Designing a minibinder against an Amycolatopsis monooxygenase

How does a small helical protein grip a surface that mixes exposed backbone, nonpolar side chains and charges? Each needs a different partner, and every polar group buried must be compensated for the water it loses. Here the surface belongs to a monooxygenase from an unclassified Amycolatopsis, and the binder has 90 residues. All structures and outcomes below are computed predictions, untested by experiment.

Target sequence: MAQATWFDRPLSQAEADAARFGGRERIRPAVRGLDGVGGFYVLTAEDRSSLILGFTESIEAMEAVQKTIMATELLPGEDPALLPGPDRIDVHRVLHTSLPSLGLVGERR

Starting binder: SMDEAIRRLEELRRRMKEARARGDVEEARRILDEALRIAKEQGIDPSDLGSGALRYYASGGSDRPARLHALAEFLDHLVFLAEVAAERRR

A model of the two together, with the target as the first chain:
Amino acid sequence: MAQATWFDRPLSQAEADAARFGGRERIRPAVRGLDGVGGFYVLTAEDRSSLILGFTESIEAMEAVQKTIMATELLPGEDPALLPGPDRIDVHRVLHTSLPSLGLVGERR
Amino acid sequence: SMDEAIRRLEELRRRMKEARARGDVEEARRILDEALRIAKEQGIDPSDLGSGALRYYASGGSDRPARLHALAEFLDHLVFLAEVAAERRR
Repeated sequence: MAQATWFDRPLSQAEADAARFGGRERIRPAVRGLDGVGGFYVLTAEDRSSLILGFTESIEAMEAVQKTIMATELLPGEDPALLPGPDRIDVHRVLHTSLPSLGLVGERR
Repeated sequence: SMDEAIRRLEELRRRMKEARARGDVEEARRILDEALRIAKEQGIDPSDLGSGALRYYASGGSDRPARLHALAEFLDHLVFLAEVAAERRR
């Protein structure tokens, strides 16, 4: 299963930093122990819009991830005004994968 | 249909972003209430989120930005549930 969340409006630097902090410090730790979590990609376009692709092995795993994220509370220092959320949300079945490790040398977090 | 419900919910999400930009908690609440009616018509039950998530959305935090964030996030989740329901039918 794949969830696509689109940020068609480019985030400001403050919004981008807040999203990175929330992802690293609140969301990823909360979902790390869940069964069937396949990982995610953050894709950016030249105009600095972005797309987050999250993968799970099943619909049930995707629902569990979403429920877990929704159960988190904002951390001290998180500013809800800097967390606008996606412009579009899509869910798809993954029919095929042919992406062995891409070997991407991206930003280390 | 679920596809029509998703289109209606996405329109409400666009209006929610505008209400958040204006700080309009009452409009944000009305938008979520309409979204909940649409979700119920399609058999979507947000109580499946679990008690923790439901308490988070019901409390909304203590200040305006936190309340607006909670209302918007709950609407985003309703779209997610509708998208998942559409996939289960395929």

At the start, binder helix 1 meets target residues from P80 to I89, while helix 4 lies across a target helix and the neighboring strands. Each round edits the working design, the best binder so far. Residues belong to the binder unless marked as the target's.

Round 1. D76Y, V84Q and E87R, all in helix 4, sharply decrease predicted affinity. No reliable pose emerges, leaving only the old contacts as a guide: D76 rests on target I89, V84 on target E63 and V91, and E87 forms a salt bridge with target R93. Arginine might repel that partner, but the edits cannot be judged separately.

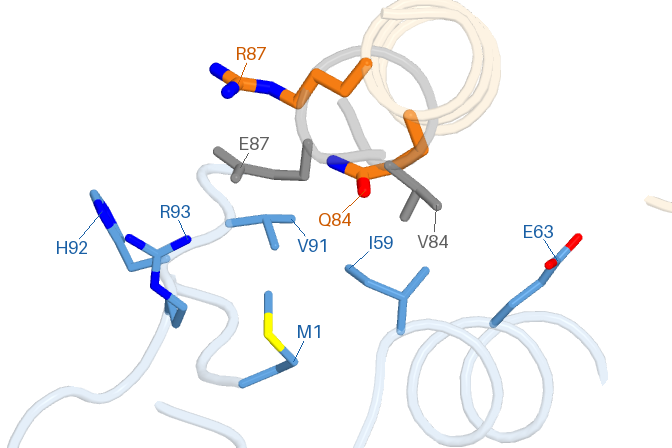
E87R and V84Q near target E63, V91 and R93, with old side chains gray, new ones orange and target residues blue. The close-ups each come from a single predicted structure, whose polar contacts are dashed; the text goes by what most predictions agree on, which may be fewer bonds.

Round 2. With K17N, R20K and F74A, predicted affinity decreases. K17 hydrogen-bonds to the target backbone at P84, G85 and P86 and pairs with target D87; the shorter, neutral asparagine hardly reaches them. K20 keeps arginine's backbone bond to target L83 but loses those to P80 and P84. Position 74 is marginal either way, so the helix 1 losses are the likelier cause.

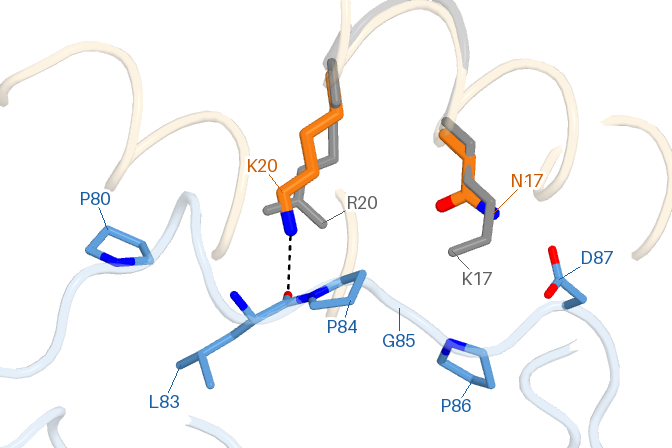
K17N and R20K beside target P80, L83 and P84 through D87.

Round 3. K17R and R88E bring a large decrease in predicted affinity. The binder cannot be placed confidently. R88, in helix 4, had salt bridges with target E60 and E63, which glutamate would plausibly repel. K17R keeps its charge, and its own effect is unknown.

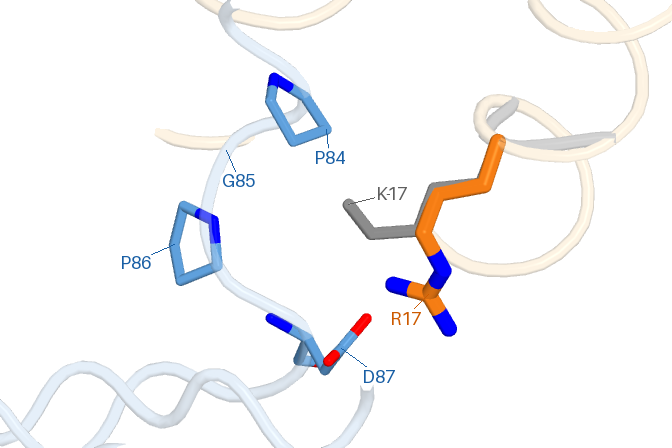
K17R, overlaid on the earlier pose, near target P84 through D87.

Round 4. Predicted affinity decreases steeply with R20E, P65A and E83P. No dependable pose results. Glutamate cannot donate R20's hydrogen bonds to the target backbone, and proline may distort helix 4 beside target V91. P65 only grazed the target. The blame cannot be apportioned.

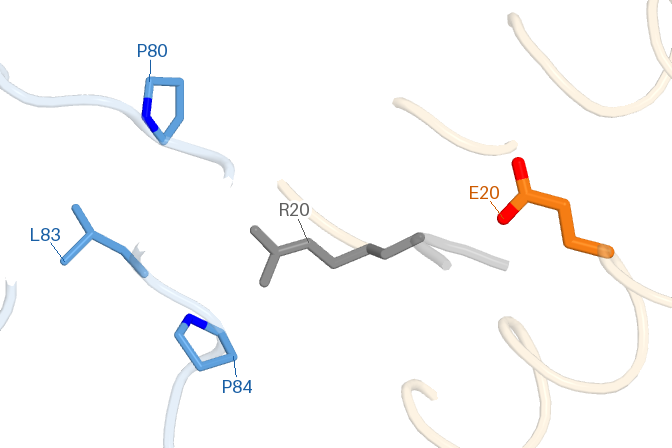
R20E, overlaid on the earlier pose, near target P80, L83 and P84.

Round 5. E10Q, in helix 1, decreases predicted affinity. Yet glutamine gains a hydrogen bond to the backbone of target I89, which glutamate only brushed, and R55 gains one to target A71. These contacts do not explain the result.

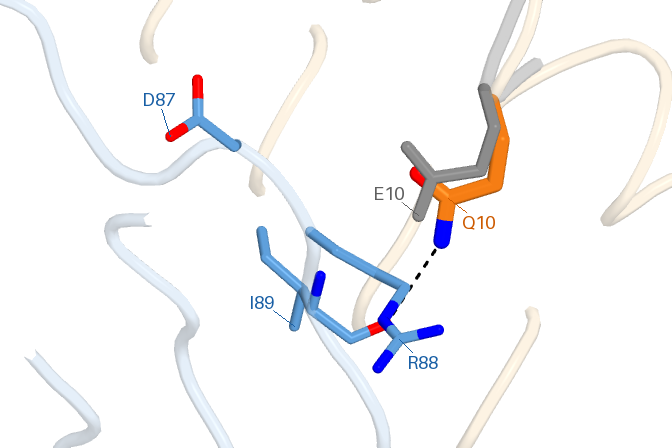
E10Q beside target D87, R88 and I89.

Round 6. R20V with F80W decreases predicted affinity greatly. The model finds no convincing pose. Valine cannot make R20's backbone bonds, and tryptophan may be too bulky where F80, in helix 4, nestles among target Q3, M62, E63, Q66 and V91. Either could be responsible.

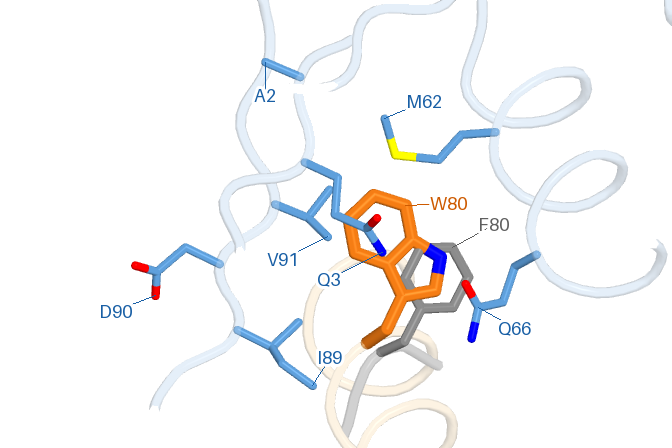
F80W, overlaid on the earlier pose, among target Q3, M62, Q66 and V91.

Round 7. E87D alone causes a large decrease in predicted affinity. The pose becomes uncertain although the charge is unchanged. E87 lay against target M1 and V91 while pairing with target R93. Aspartate, a methylene shorter, perhaps draws the charge toward nonpolar surface while covering less of it.

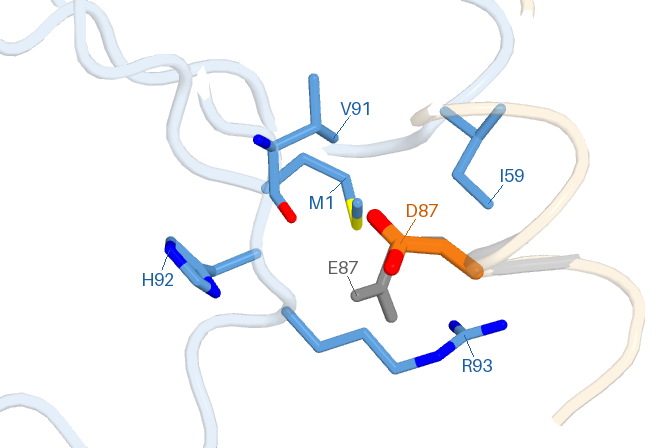
E87D, overlaid on the earlier pose, near target M1, V91 and R93.

Round 8. E87V increases predicted affinity and enters the working design. The salt bridge and backbone hydrogen bond with target R93 disappear, and valine packs against target V91 and R93. Nonpolar contact seems worth more here than the ion pair, consistent with the aspartate result.

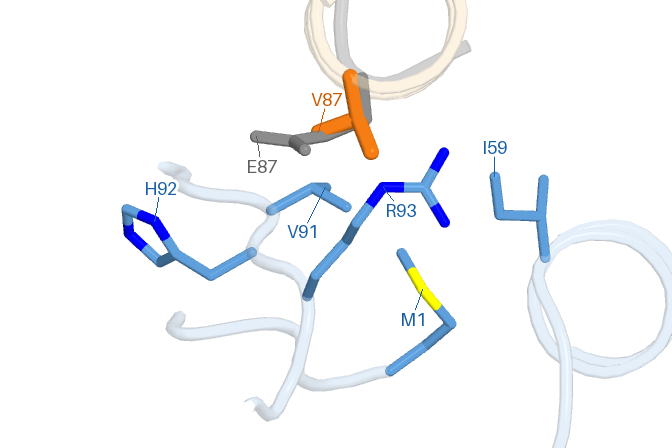
E87V beside target V91 and R93.

Round 9. Predicted affinity decreases with F80Q. Glutamine still touches target Q3 and Q66 and reaches target I89, but loses phenylalanine's contacts with target M62, E63 and V91. A flexible amide probably fills this partly nonpolar hollow less well than a ring.

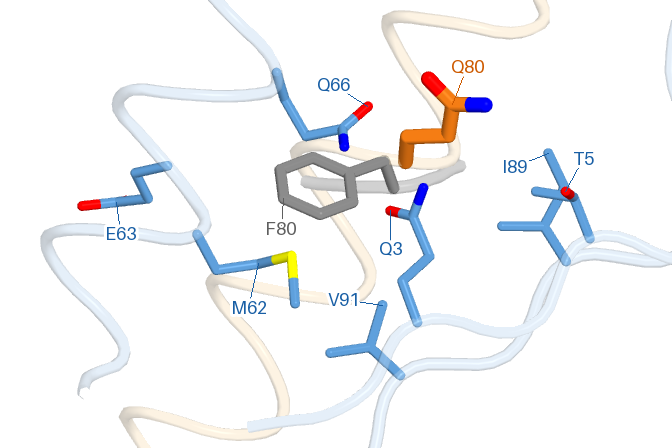
F80Q among target Q3, M62, E63, Q66, I89 and V91.

Round 10. E73R and H77Y, both in helix 4, increase predicted affinity and are carried forward. R73 stays on target M70, despite the like charge of nearby target R26. Y77 covers target Q66 and M70 but loses histidine's hydrogen bond to Q66. L49 now reaches target K67, and Y57 both packs against M70 and bonds to its backbone. Fuller burial of this methionine may explain the pair's gain.

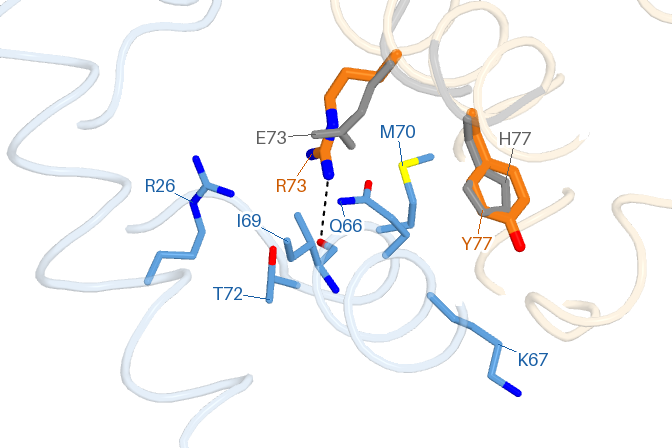
H77Y and E73R near target R26, Q66, K67 and M70.

Round 11. V84K decreases predicted affinity. Lysine forms a salt bridge with target E63, but R88 loses its own, and valine's contact with target V91 goes. The edit apparently gives up nonpolar packing merely to swap one ion pair for another.

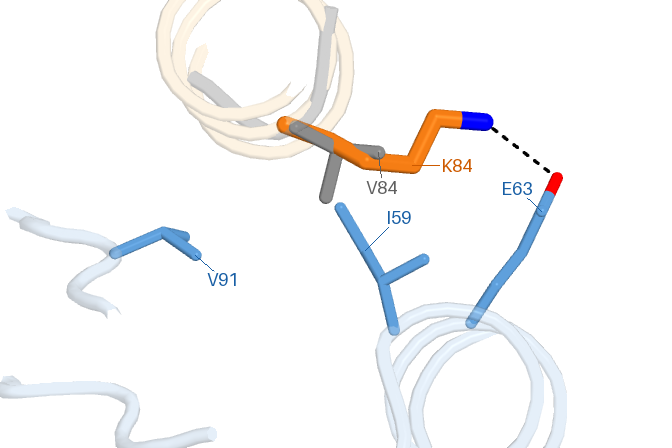
V84K beside target I59, E63 and V91.

Round 12. Together, R73W and F80K decrease predicted affinity. W73 adds contact with target I69 while keeping M70. K80, like glutamine earlier, loses target M62, E63 and V91. That parallel points to position 80, though tryptophan is not tested alone.

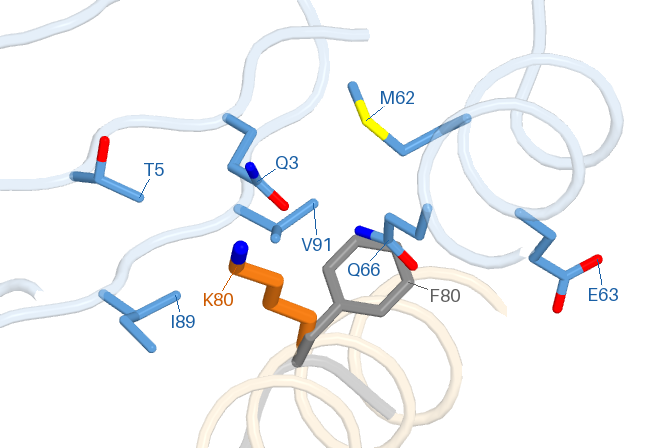
F80K among target Q3, M62, E63, Q66, I89 and V91.

Round 13. D48T and E83D leave predicted affinity about the same and are not kept. In a binder loop, T48 gains a backbone hydrogen bond with target K67. D83 still touches target V91 and no longer sits close to the like charge of target D90. These seemingly helpful changes bring no net benefit.

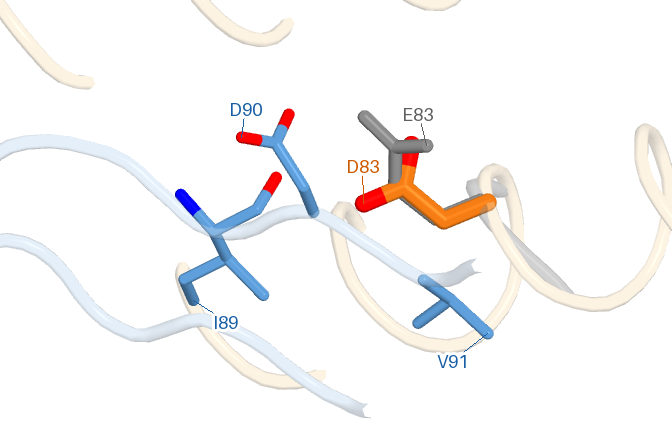
E83D beside target D90 and V91.

Round 14. Predicted affinity holds steady with E10V, which is set aside. In the working design E10 now hydrogen-bonds to the backbone of target I89, whereas valine has no stable contact. That bond appears dispensable.

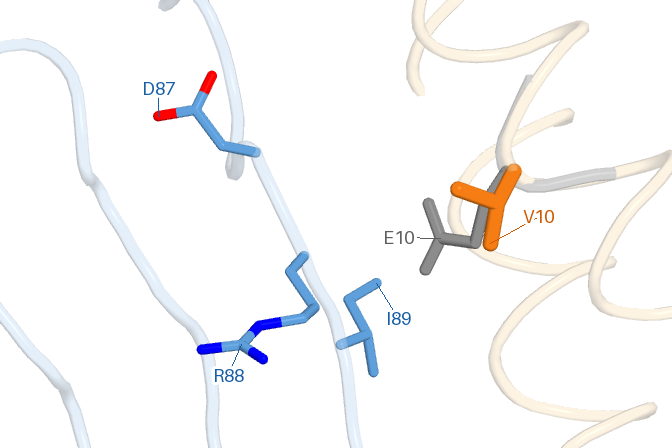
E10V near target D87, R88 and I89.

Round 15. D76V produces a large decrease in predicted affinity. The binder shifts: valine leaves target I89 and only skims target M70, while K17 and H69 lose contacts with target G85 and L74, respectively. Valine's branching close to the backbone may fit poorly at this point in helix 4.

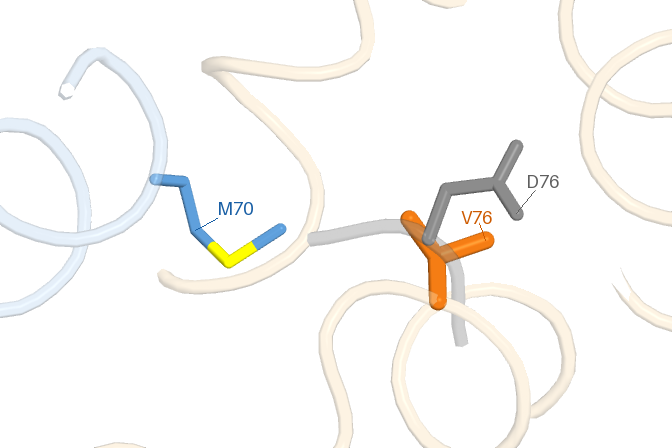
D76V near target M70, with the old binder overlaid on the new pose.

Round 16. E10S and V87I barely change predicted affinity and are not adopted. Serine gives up the bond to target I89. Isoleucine keeps target V91 and R93, trading target I59 for M1 and H92. Either branched nonpolar residue seems to suit position 87.

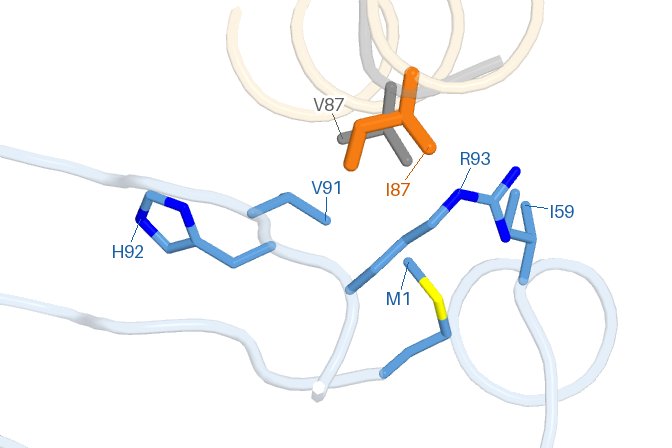
V87I among target M1, I59, V91, H92 and R93.

Round 17. Predicted affinity increases with A66L, H69W and A86R, all in helix 4, and they join the working design. Alanine scarcely met target P80; leucine packs against both P80 and target L74, as does the enlarged ring at 69. Y56 now engages target E73 and L74, and R73 hydrogen-bonds to target Q66. Position 86 has no lasting contact before or after. Better coverage of the nonpolar patch is a plausible cause, but no edit is isolated.

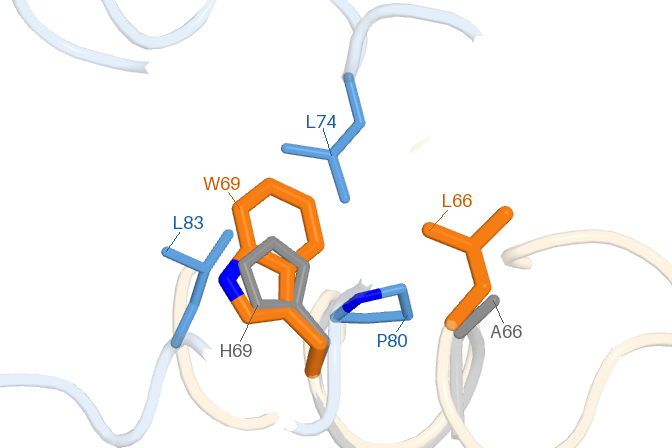
H69W and A66L beside target L74, P80 and L83.

Round 18. D76A with E83Q leaves predicted affinity essentially unchanged, so the working design stands. Alanine only grazes target I89, while Q83 removes the like-charge pairing with target D90 and bonds to the target backbone at I89 and V91. Loss and gain may cancel, or position 76 may simply accept alanine better than valine.

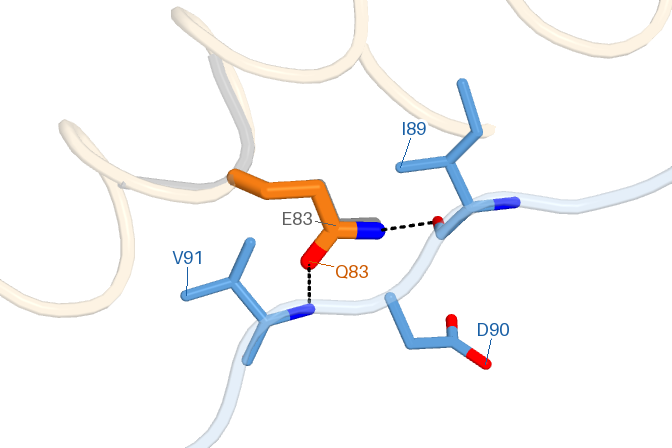
E83Q beside target I89, D90 and V91.

Round 19. R13Q, L66E and R88T have little net effect on predicted affinity and are not retained. Q13, in helix 1, loses arginine's backbone bonds to target P86 and D87. E66 keeps target L74 but loses P80, and T88 keeps target I59 without the salt bridges. W69 gains target L83, but the contacts do not clearly explain such tolerance.

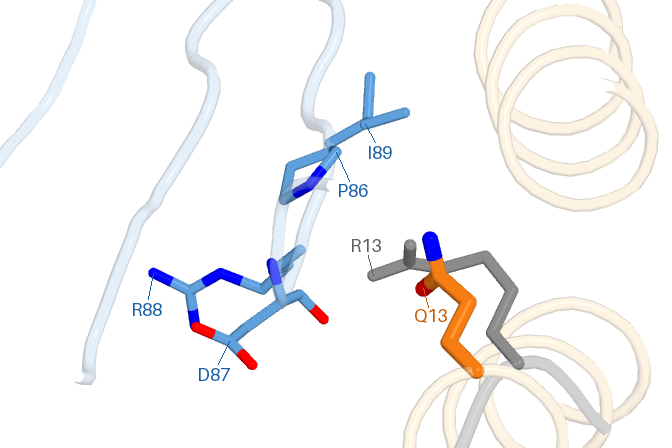
R13Q near target P86, D87, R88 and I89.

The best design is that of round 17, carrying A66L, H69W, E73R, H77Y, A86R and E87V. Its modelled interface is confident, and its predicted affinity is far above the start's.

Final binder: SMDEAIRRLEELRRRMKEARARGDVEEARRILDEALRIAKEQGIDPSDLGSGALRYYASGGSDRPLRLWALARFLDYLVFLAEVARVRRR

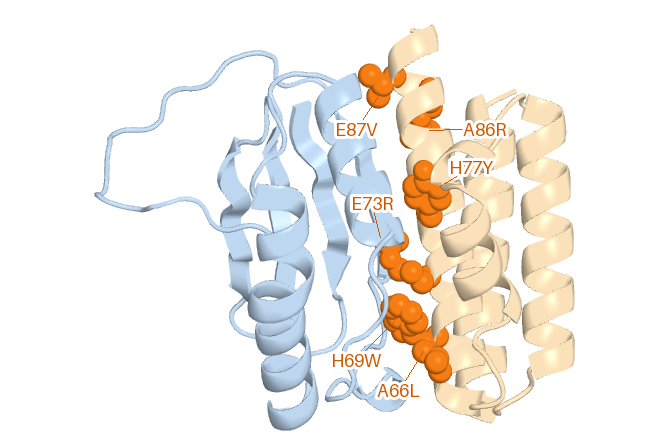
The final complex, with the target pale blue, the binder pale orange and side chains that differ from the start as orange spheres.

What does this target want? The predictions chiefly favor nonpolar packing along helix 4: phenylalanine at 80 against target M62 and V91, valine at 84, and valine or isoleucine at 87. They also favor R73 with Y77 over target M70, and large side chains such as W69 and L66 over target L74 and P80, although these arrived in groups and L66 appears replaceable. In helix 1, they favor keeping the long, positive donors K17 and R20 against the target's exposed loop backbone. R13 and the R88 salt bridges seem less essential.

The predictions disfavor glutamine or lysine at 80, lysine at 84, aspartate at 87, valine at 76 and glutamine at 10. Proline at 83 and acids at 20 or 88 are suspect, though tested only alongside other edits. An added hydrogen bond or salt bridge does not by itself promise higher predicted affinity, especially when it costs nonpolar contact.